# Fitting an antibody to the helices of a UPF0033 protein

A lone tryptophan sits among the helical residues of this binding site, part of a nonpolar patch with acidic side chains on one flank and an arginine on another. The target is a UPF0033 domain-containing protein from the TACK group, and the sequence may be just one domain of it. The binder is an antibody Fv with a heavy chain (HC) and a light chain (LC), numbered sequentially along each chain. All structures and binding effects described here come from computation, and none has been measured.

Target sequence: MRRNTRFIDLRGQKSPFALIRIAKEVKKAKPDEILEFLVDDPETVDEVSPWSERTGNKIISMKKEDSSWIIRIRRRS

Starting design: VH: QVQLVQSGAEVKKPGSSVKVSCKAFGGTISDIYLSWVRQAPGQGLEWMGRILPLFDTANYAQKFQGRVTLIADKSTNTAYMELSSLRSEDTAVYYCAGRPFLKHPYTLGIWGQGTMVTVSS VL: DIQMTQSPSSLSASVGDRVTITCRASQGISNRLAWYQQKPEKAPKSLIYAASNLHSGVPSRFSGSGSGTDFTLTISSLQPEDFATYYCQQAYNFPMTFGGGTKVEIK

Predicted starting complex, target first:
Amino acid sequence: MRRNTRFIDLRGQKSPFALIRIAKEVKKAKPDEILEFLVDDPETVDEVSPWSERTGNKIISMKKEDSSWIIRIRRRS
Amino acid sequence: QVQLVQSGAEVKKPGSSVKVSCKAFGGTISDIYLSWVRQAPGQGLEWMGRILPLFDTANYAQKFQGRVTLIADKSTNTAYMELSSLRSEDTAVYYCAGRPFLKHPYTLGIWGQGTMVTVSS
Amino acid sequence: DIQMTQSPSSLSASVGDRVTITCRASQGISNRLAWYQQKPEKAPKSLIYAASNLHSGVPSRFSGSGSGTDFTLTISSLQPEDFATYYCQQAYNFPMTFGGGTKVEIK
Repeated sequence: MRRNTRFIDLRGQKSPFALIRIAKEVKKAKPDEILEFLVDDPETVDEVSPWSERTGNKIISMKKEDSSWIIRIRRRS
Repeated sequence: QVQLVQSGAEVKKPGSSVKVSCKAFGGTISDIYLSWVRQAPGQGLEWMGRILPLFDTANYAQKFQGRVTLIADKSTNTAYMELSSLRSEDTAVYYCAGRPFLKHPYTLGIWGQGTMVTVSS
Repeated sequence: DIQMTQSPSSLSASVGDRVTITCRASQGISNRLAWYQQKPEKAPKSLIYAASNLHSGVPSRFSGSGSGTDFTLTISSLQPEDFATYYCQQAYNFPMTFGGGTKVEIK
């Protein structure tokens, strides 16, 4: 497995600032680049799905581990 | 201090739609997580959905998915809740209620005055 | 959906009484719970945020406690203006469900 996925740790950041940061990082990414976010704010987790639909950036996976979520997002083409 | 002012009472026929407005004063609608909550006569509070106007994104309760649309118009500083395919059981007072950014987490700190929607033949 | 069970559904009390209202969540919600007061024909008013913090302008006779699944709203000395219906609400997951309410009436 060759990994060029950027990882961004957003634990401790709350809505809306965690989602603002997600949006900024994804916008800076290359088309189809996959980014990985670590989030511990449930409000942000609930917001990312409608944000993904609105913007066209795709959620590849969302896995809960204890009190955190690992969210993988593909930047739209 | 932000205040939310809602549109007036409405009487609707079954099968029609209603659009309730919620205008912000003393602040900007884009700085508010805005929920819609309804209360049928003599009943408790029911959360319908929330819009985050900053991102123009919304979350809906499954019960209302497909019938409710939440809208924010930043140019008029006004949010709207549209509910379609009305039935008599949709008779309720509809509230907009919000949490301004960085304020009192996990609570709806500001409330509109409510809008009575009556659905009858 | 997370179910919020309030008890009691109603109670009668006198001015000066200590009043305790409980709220139980069907799963853990950490401290993501709010309490509201609603008087007849009025919008609800926020009392407690994040389980235990007083909202701006709320008298210190109100207090909230609990975390996880079991939460309590306490009014240490009931005043005439406190006769109202009280609701809890979880803010952990959508839909952000409310408890069924507790009506506090004058004895």

That tryptophan is the target's Trp51. At the start, HC Phe55 rests against it and against target Leu19 and Ile20, while HC Arg50 and Arg99 pair with the target's acidic flank. Each round tests a replacement on the working design, the best one so far.

## CDR-H2 and the nonpolar patch

What does HC p.Thr57Val do beside the tryptophan? It brings a predicted gain and joins the working design. Threonine packs against target Pro50, Trp51 and Arg54, and valine keeps the proline and tryptophan while letting go of the arginine. LC Met96 also picks up a contact with target Glu43. Valine has threonine's shape with a methyl in place of the hydroxyl, which probably suits these nonpolar neighbors.

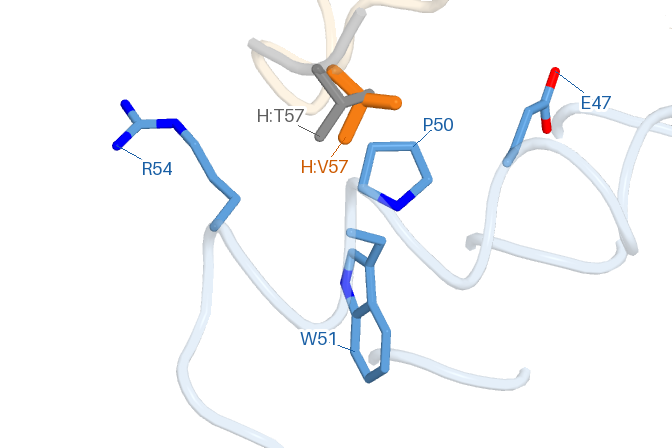
HC p.Thr57Val near target Glu47, Pro50, Trp51 and Arg54, with the old side chain gray, the new one orange and the target's residues blue. In every panel, a dashed line is a polar contact in that particular model; the discussion ignores those that don't recur across predictions.

How does HC p.Leu54Ala fare nearby? The predicted loss is large, and leucine stays. Leucine lies against target Ile20, whereas the alanine variant cannot be placed on the target with confidence. There are no new contacts to interpret, but a methyl group may be too short to cover the isoleucine.

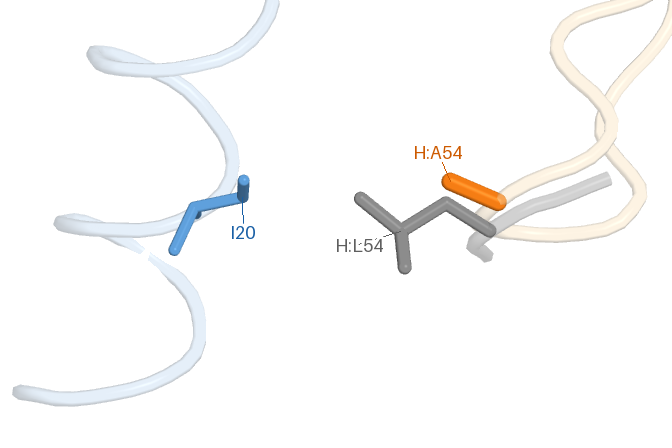
HC p.Leu54Ala beside target Ile20.

## CDR-H3 and the light chain

What follows from HC p.Arg99Gly? The variant is predicted to bind more weakly and is set aside. Arginine forms a salt bridge with target Glu43, and glycine makes no lasting contact. The binder shifts, picking up packing elsewhere but losing the hydrogen bonds from HC Tyr33 to target Ser15. The charge pair seems to help hold the antibody in register.

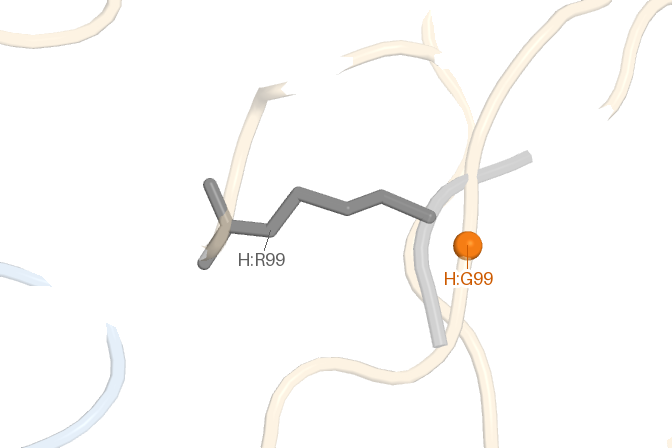
HC p.Arg99Gly, with the old binder laid onto the new pose.

And HC p.Leu102Tyr, further along the loop? This one is computed to be favorable and is carried forward. Both side chains pack against target Phe17, so the partner is unchanged. A plausible explanation is that tyrosine offers the phenylalanine a broader, aromatic surface.

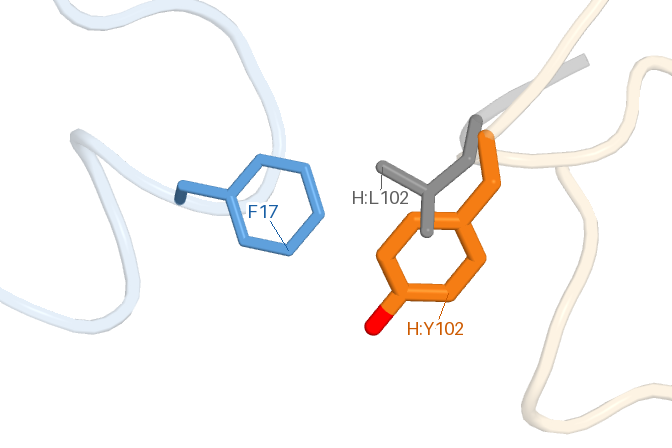
HC p.Leu102Tyr beside target Phe17.

What comes of LC p.Ala91Arg, near the acidic flank? It is predicted to be deleterious, so alanine remains. Like alanine, arginine only grazes target Glu43. Meanwhile HC Arg99 loses its salt bridge to that glutamate, HC Tyr102 leaves target Phe17, and HC Tyr33 stops packing on target Ser15. The bulky newcomer appears to disturb its neighbors without finding a partner of its own.

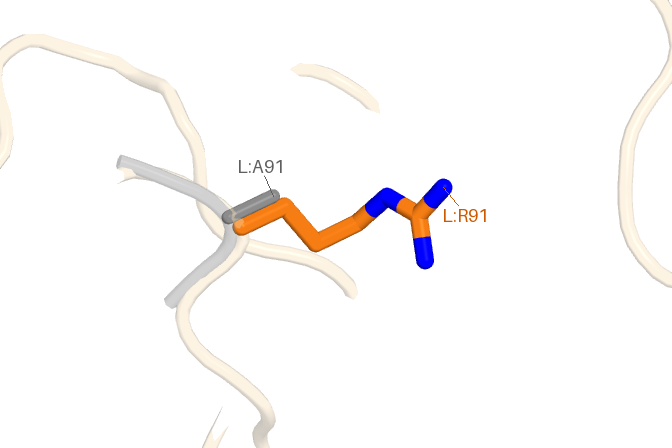
Close-up of LC p.Ala91Arg.

How about LC p.Arg32Asn? The result is a large predicted loss, and it is dropped. In the working design, this arginine forms salt bridges with target Asp41 and Glu43 and leans on Pro42. The shorter, neutral asparagine keeps none of these contacts, and HC Tyr102 again comes away from target Phe17.

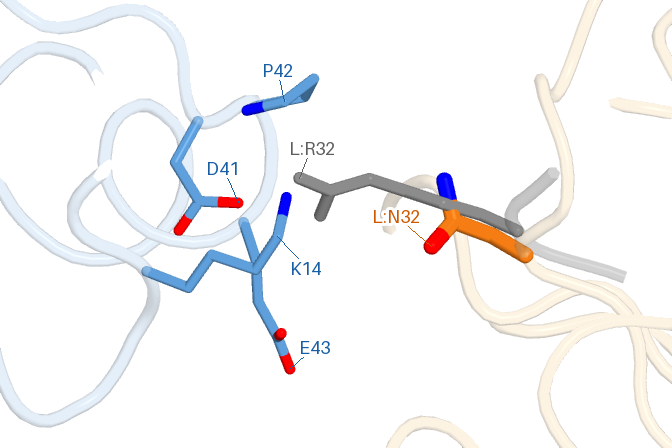
LC p.Arg32Asn with target Lys14, Asp41, Pro42 and Glu43.

What does LC p.Arg32Lys do at the same position? It too is predicted to bind more weakly than the working design, though the loss is smaller than with asparagine. Lysine keeps the positive charge but merely brushes target Asp41. Arginine stays, and its longer reach and broad guanidinium group probably matter alongside its charge at this stage.

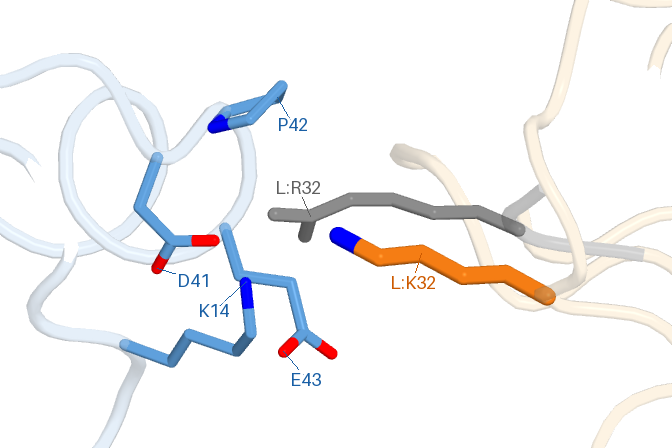
LC p.Arg32Lys with target Lys14, Asp41, Pro42 and Glu43.

Back in CDR-H3, what is the effect of HC p.Tyr102Gly? It is computed to be unfavorable, and tyrosine is retained. Packing against target Phe17 dwindles to a faint touch. HC Asn59 also loses a hydrogen bond to the backbone of target Asp46, and LC Arg32 its bridge to target Glu43. Glycine, leucine and tyrosine together suggest that this position rewards a side chain large enough to cover the ring.

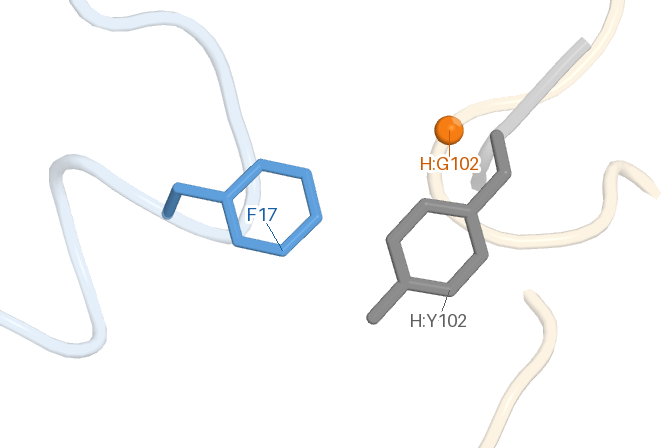
HC p.Tyr102Gly beside target Phe17.

Does HC p.Pro100Gly make a difference? It is predicted to be beneficial and enters the working design. Neither residue holds a contact with the target, but the neighboring HC Phe101 now packs against target Phe17, and LC Asn93 gains a hydrogen bond to target Asp46. Removing proline's backbone constraint may let the loop settle more closely.

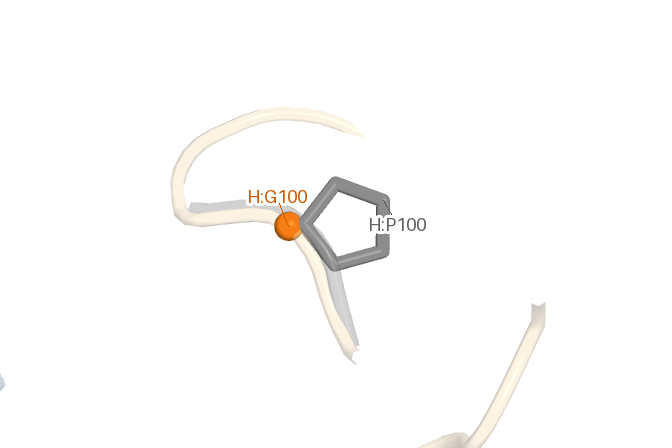
Close-up of HC p.Pro100Gly.

## Positions away from the contact surface

What about LC p.Asn53Ser, in CDR-L2? It is predicted to be neutral, and the working design keeps asparagine. Neither small polar side chain engages the target. HC Leu52 gains packing against target Pro16 in this model, with no clear benefit.

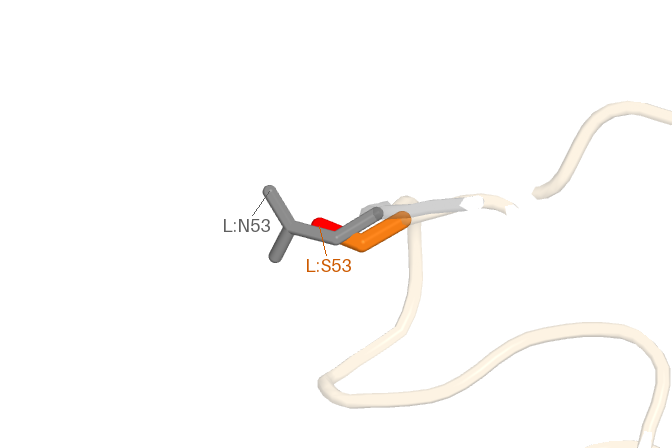
Close-up of LC p.Asn53Ser.

How does the design respond to HC p.Leu108Phe? A large loss is predicted, so leucine is kept. Neither residue has a steady target contact, and the only contact lost is the hydrogen bond from LC Asn93 to target Asp46. That hardly explains so large an effect. The bigger ring may fit poorly within the antibody at the base of CDR-H3.

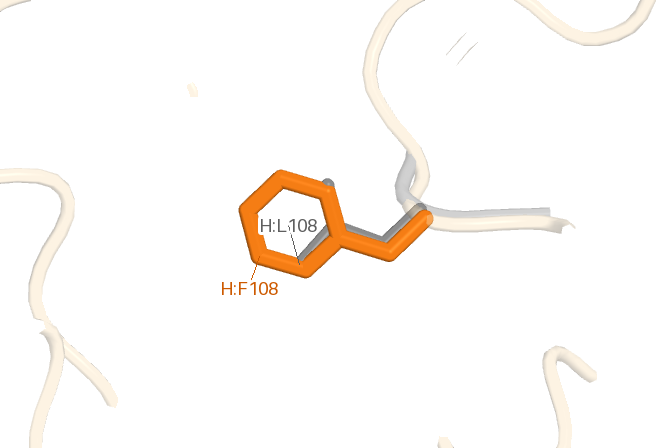
Close-up of HC p.Leu108Phe.

## CDR-H2 along the helices

What happens with HC p.Leu52Ser? The variant is predicted to bind much more weakly and goes no further. Leucine lightly touches target Pro16, Leu19 and Glu47, while serine holds none of them. Some packing appears elsewhere, but HC Tyr33 loses its hydrogen bond to the backbone of target Ser15, and HC Phe55 leaves target Ala23. Leucine's bulk probably supports these neighbors.

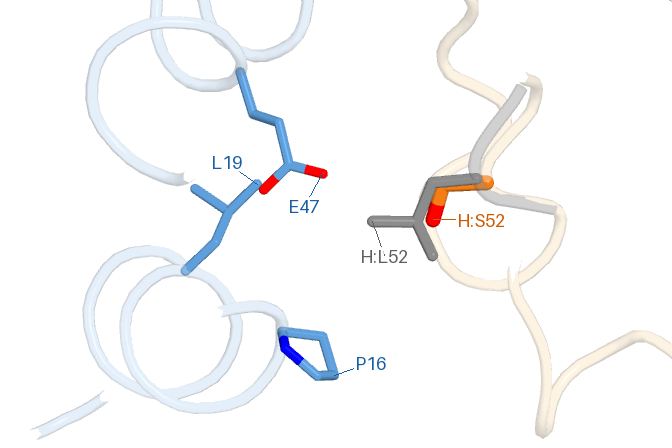
HC p.Leu52Ser with target Pro16, Leu19 and Glu47.

Where does HC p.Asp56Thr leave the design? It gives a predicted loss, and aspartate stays. Both residues pack against target Arg54, but only aspartate forms a salt bridge with it. The missing negative charge is the likely cause.

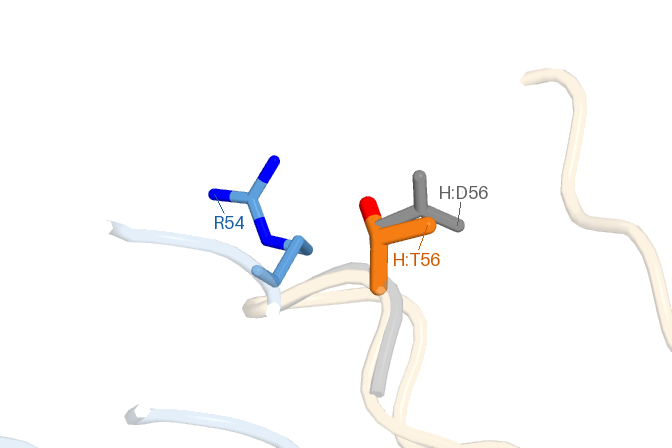
HC p.Asp56Thr beside target Arg54.

And HC p.Leu54Arg? It is computed to be strongly unfavorable and is discarded. Arginine still packs against target Ile20, and HC Tyr33 adds a contact with target Pro16, so lost contacts do not account for the result. Placing a charge against a nonpolar patch is probably costly. Taken with the alanine variant, this suggests a need for both bulk and hydrophobicity.

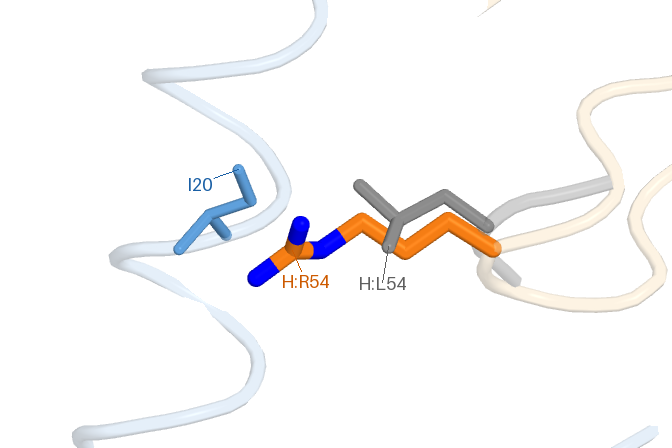
HC p.Leu54Arg beside target Ile20.

## The middle of CDR-H3

What does the charge reversal HC p.Lys103Glu bring? The variant is predicted to bind more tightly and becomes the working design. Neither side chain has a lasting target contact, but the surroundings rearrange. HC Pro105 now packs against target Glu43, and HC Tyr106 trades a hydrogen bond to target Lys14 for packing on Pro42 and a hydrogen bond to its backbone. LC Arg32 gives up its salt bridges to target Asp41 and Glu43. The benefit seems indirect, perhaps arising from a reshaped loop that takes over this part of the site.

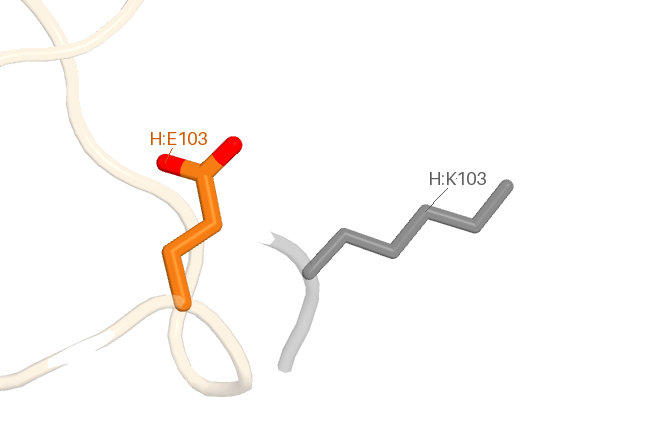
HC p.Lys103Glu, with the old binder laid onto the new pose.

## The whole interface

The best design overall carries HC p.Thr57Val/p.Pro100Gly/p.Leu102Tyr/p.Lys103Glu and the original LC. It is predicted to bind much more tightly than the starting design, and its interface is modelled with confidence.

Final design: VH: QVQLVQSGAEVKKPGSSVKVSCKAFGGTISDIYLSWVRQAPGQGLEWMGRILPLFDVANYAQKFQGRVTLIADKSTNTAYMELSSLRSEDTAVYYCAGRGFYEHPYTLGIWGQGTMVTVSS VL: DIQMTQSPSSLSASVGDRVTITCRASQGISNRLAWYQQKPEKAPKSLIYAASNLHSGVPSRFSGSGSGTDFTLTISSLQPEDFATYYCQQAYNFPMTFGGGTKVEIK

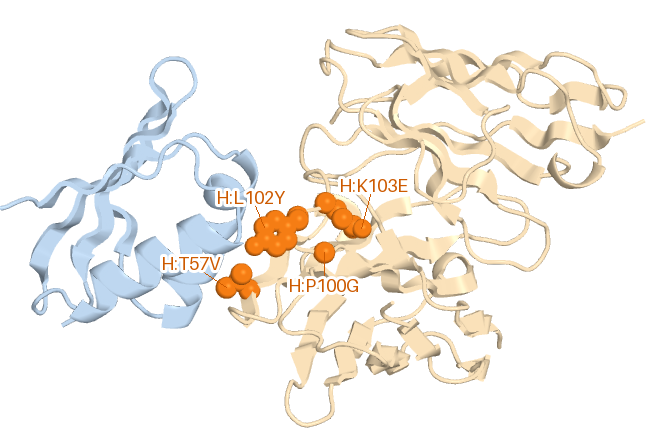
The whole final complex, with the target pale blue, the binder pale orange and the side chains that differ from the start as orange spheres.

The predictions favor nonpolar cover for the target's nonpolar patch: HC Leu52 and Leu54 over Pro16 and Ile20, HC Phe55 and Val57 around Trp51, and the aromatic HC Phe101 and Tyr102 against Phe17. Around that patch they favor matched charges, with HC Asp56 facing target Arg54, HC Arg99 facing Glu43, and HC Arg50 facing Glu43 and Glu47. HC Tyr33 supplies hydrogen bonds to target Ser15, and HC Tyr106 to Pro42, Glu43 and Asp46.

Away from direct contact, the predictions prefer glycine at HC 100 and glutamate at HC 103. Arginine is the best residue tried at LC 32, although its salt bridges are absent from the final model. The changes predicted to be worth avoiding are shrinking HC 52, 54 or 102, putting a charge at HC 54, removing the charge at HC 56 or 99, and adding bulk at LC 91 or HC 108.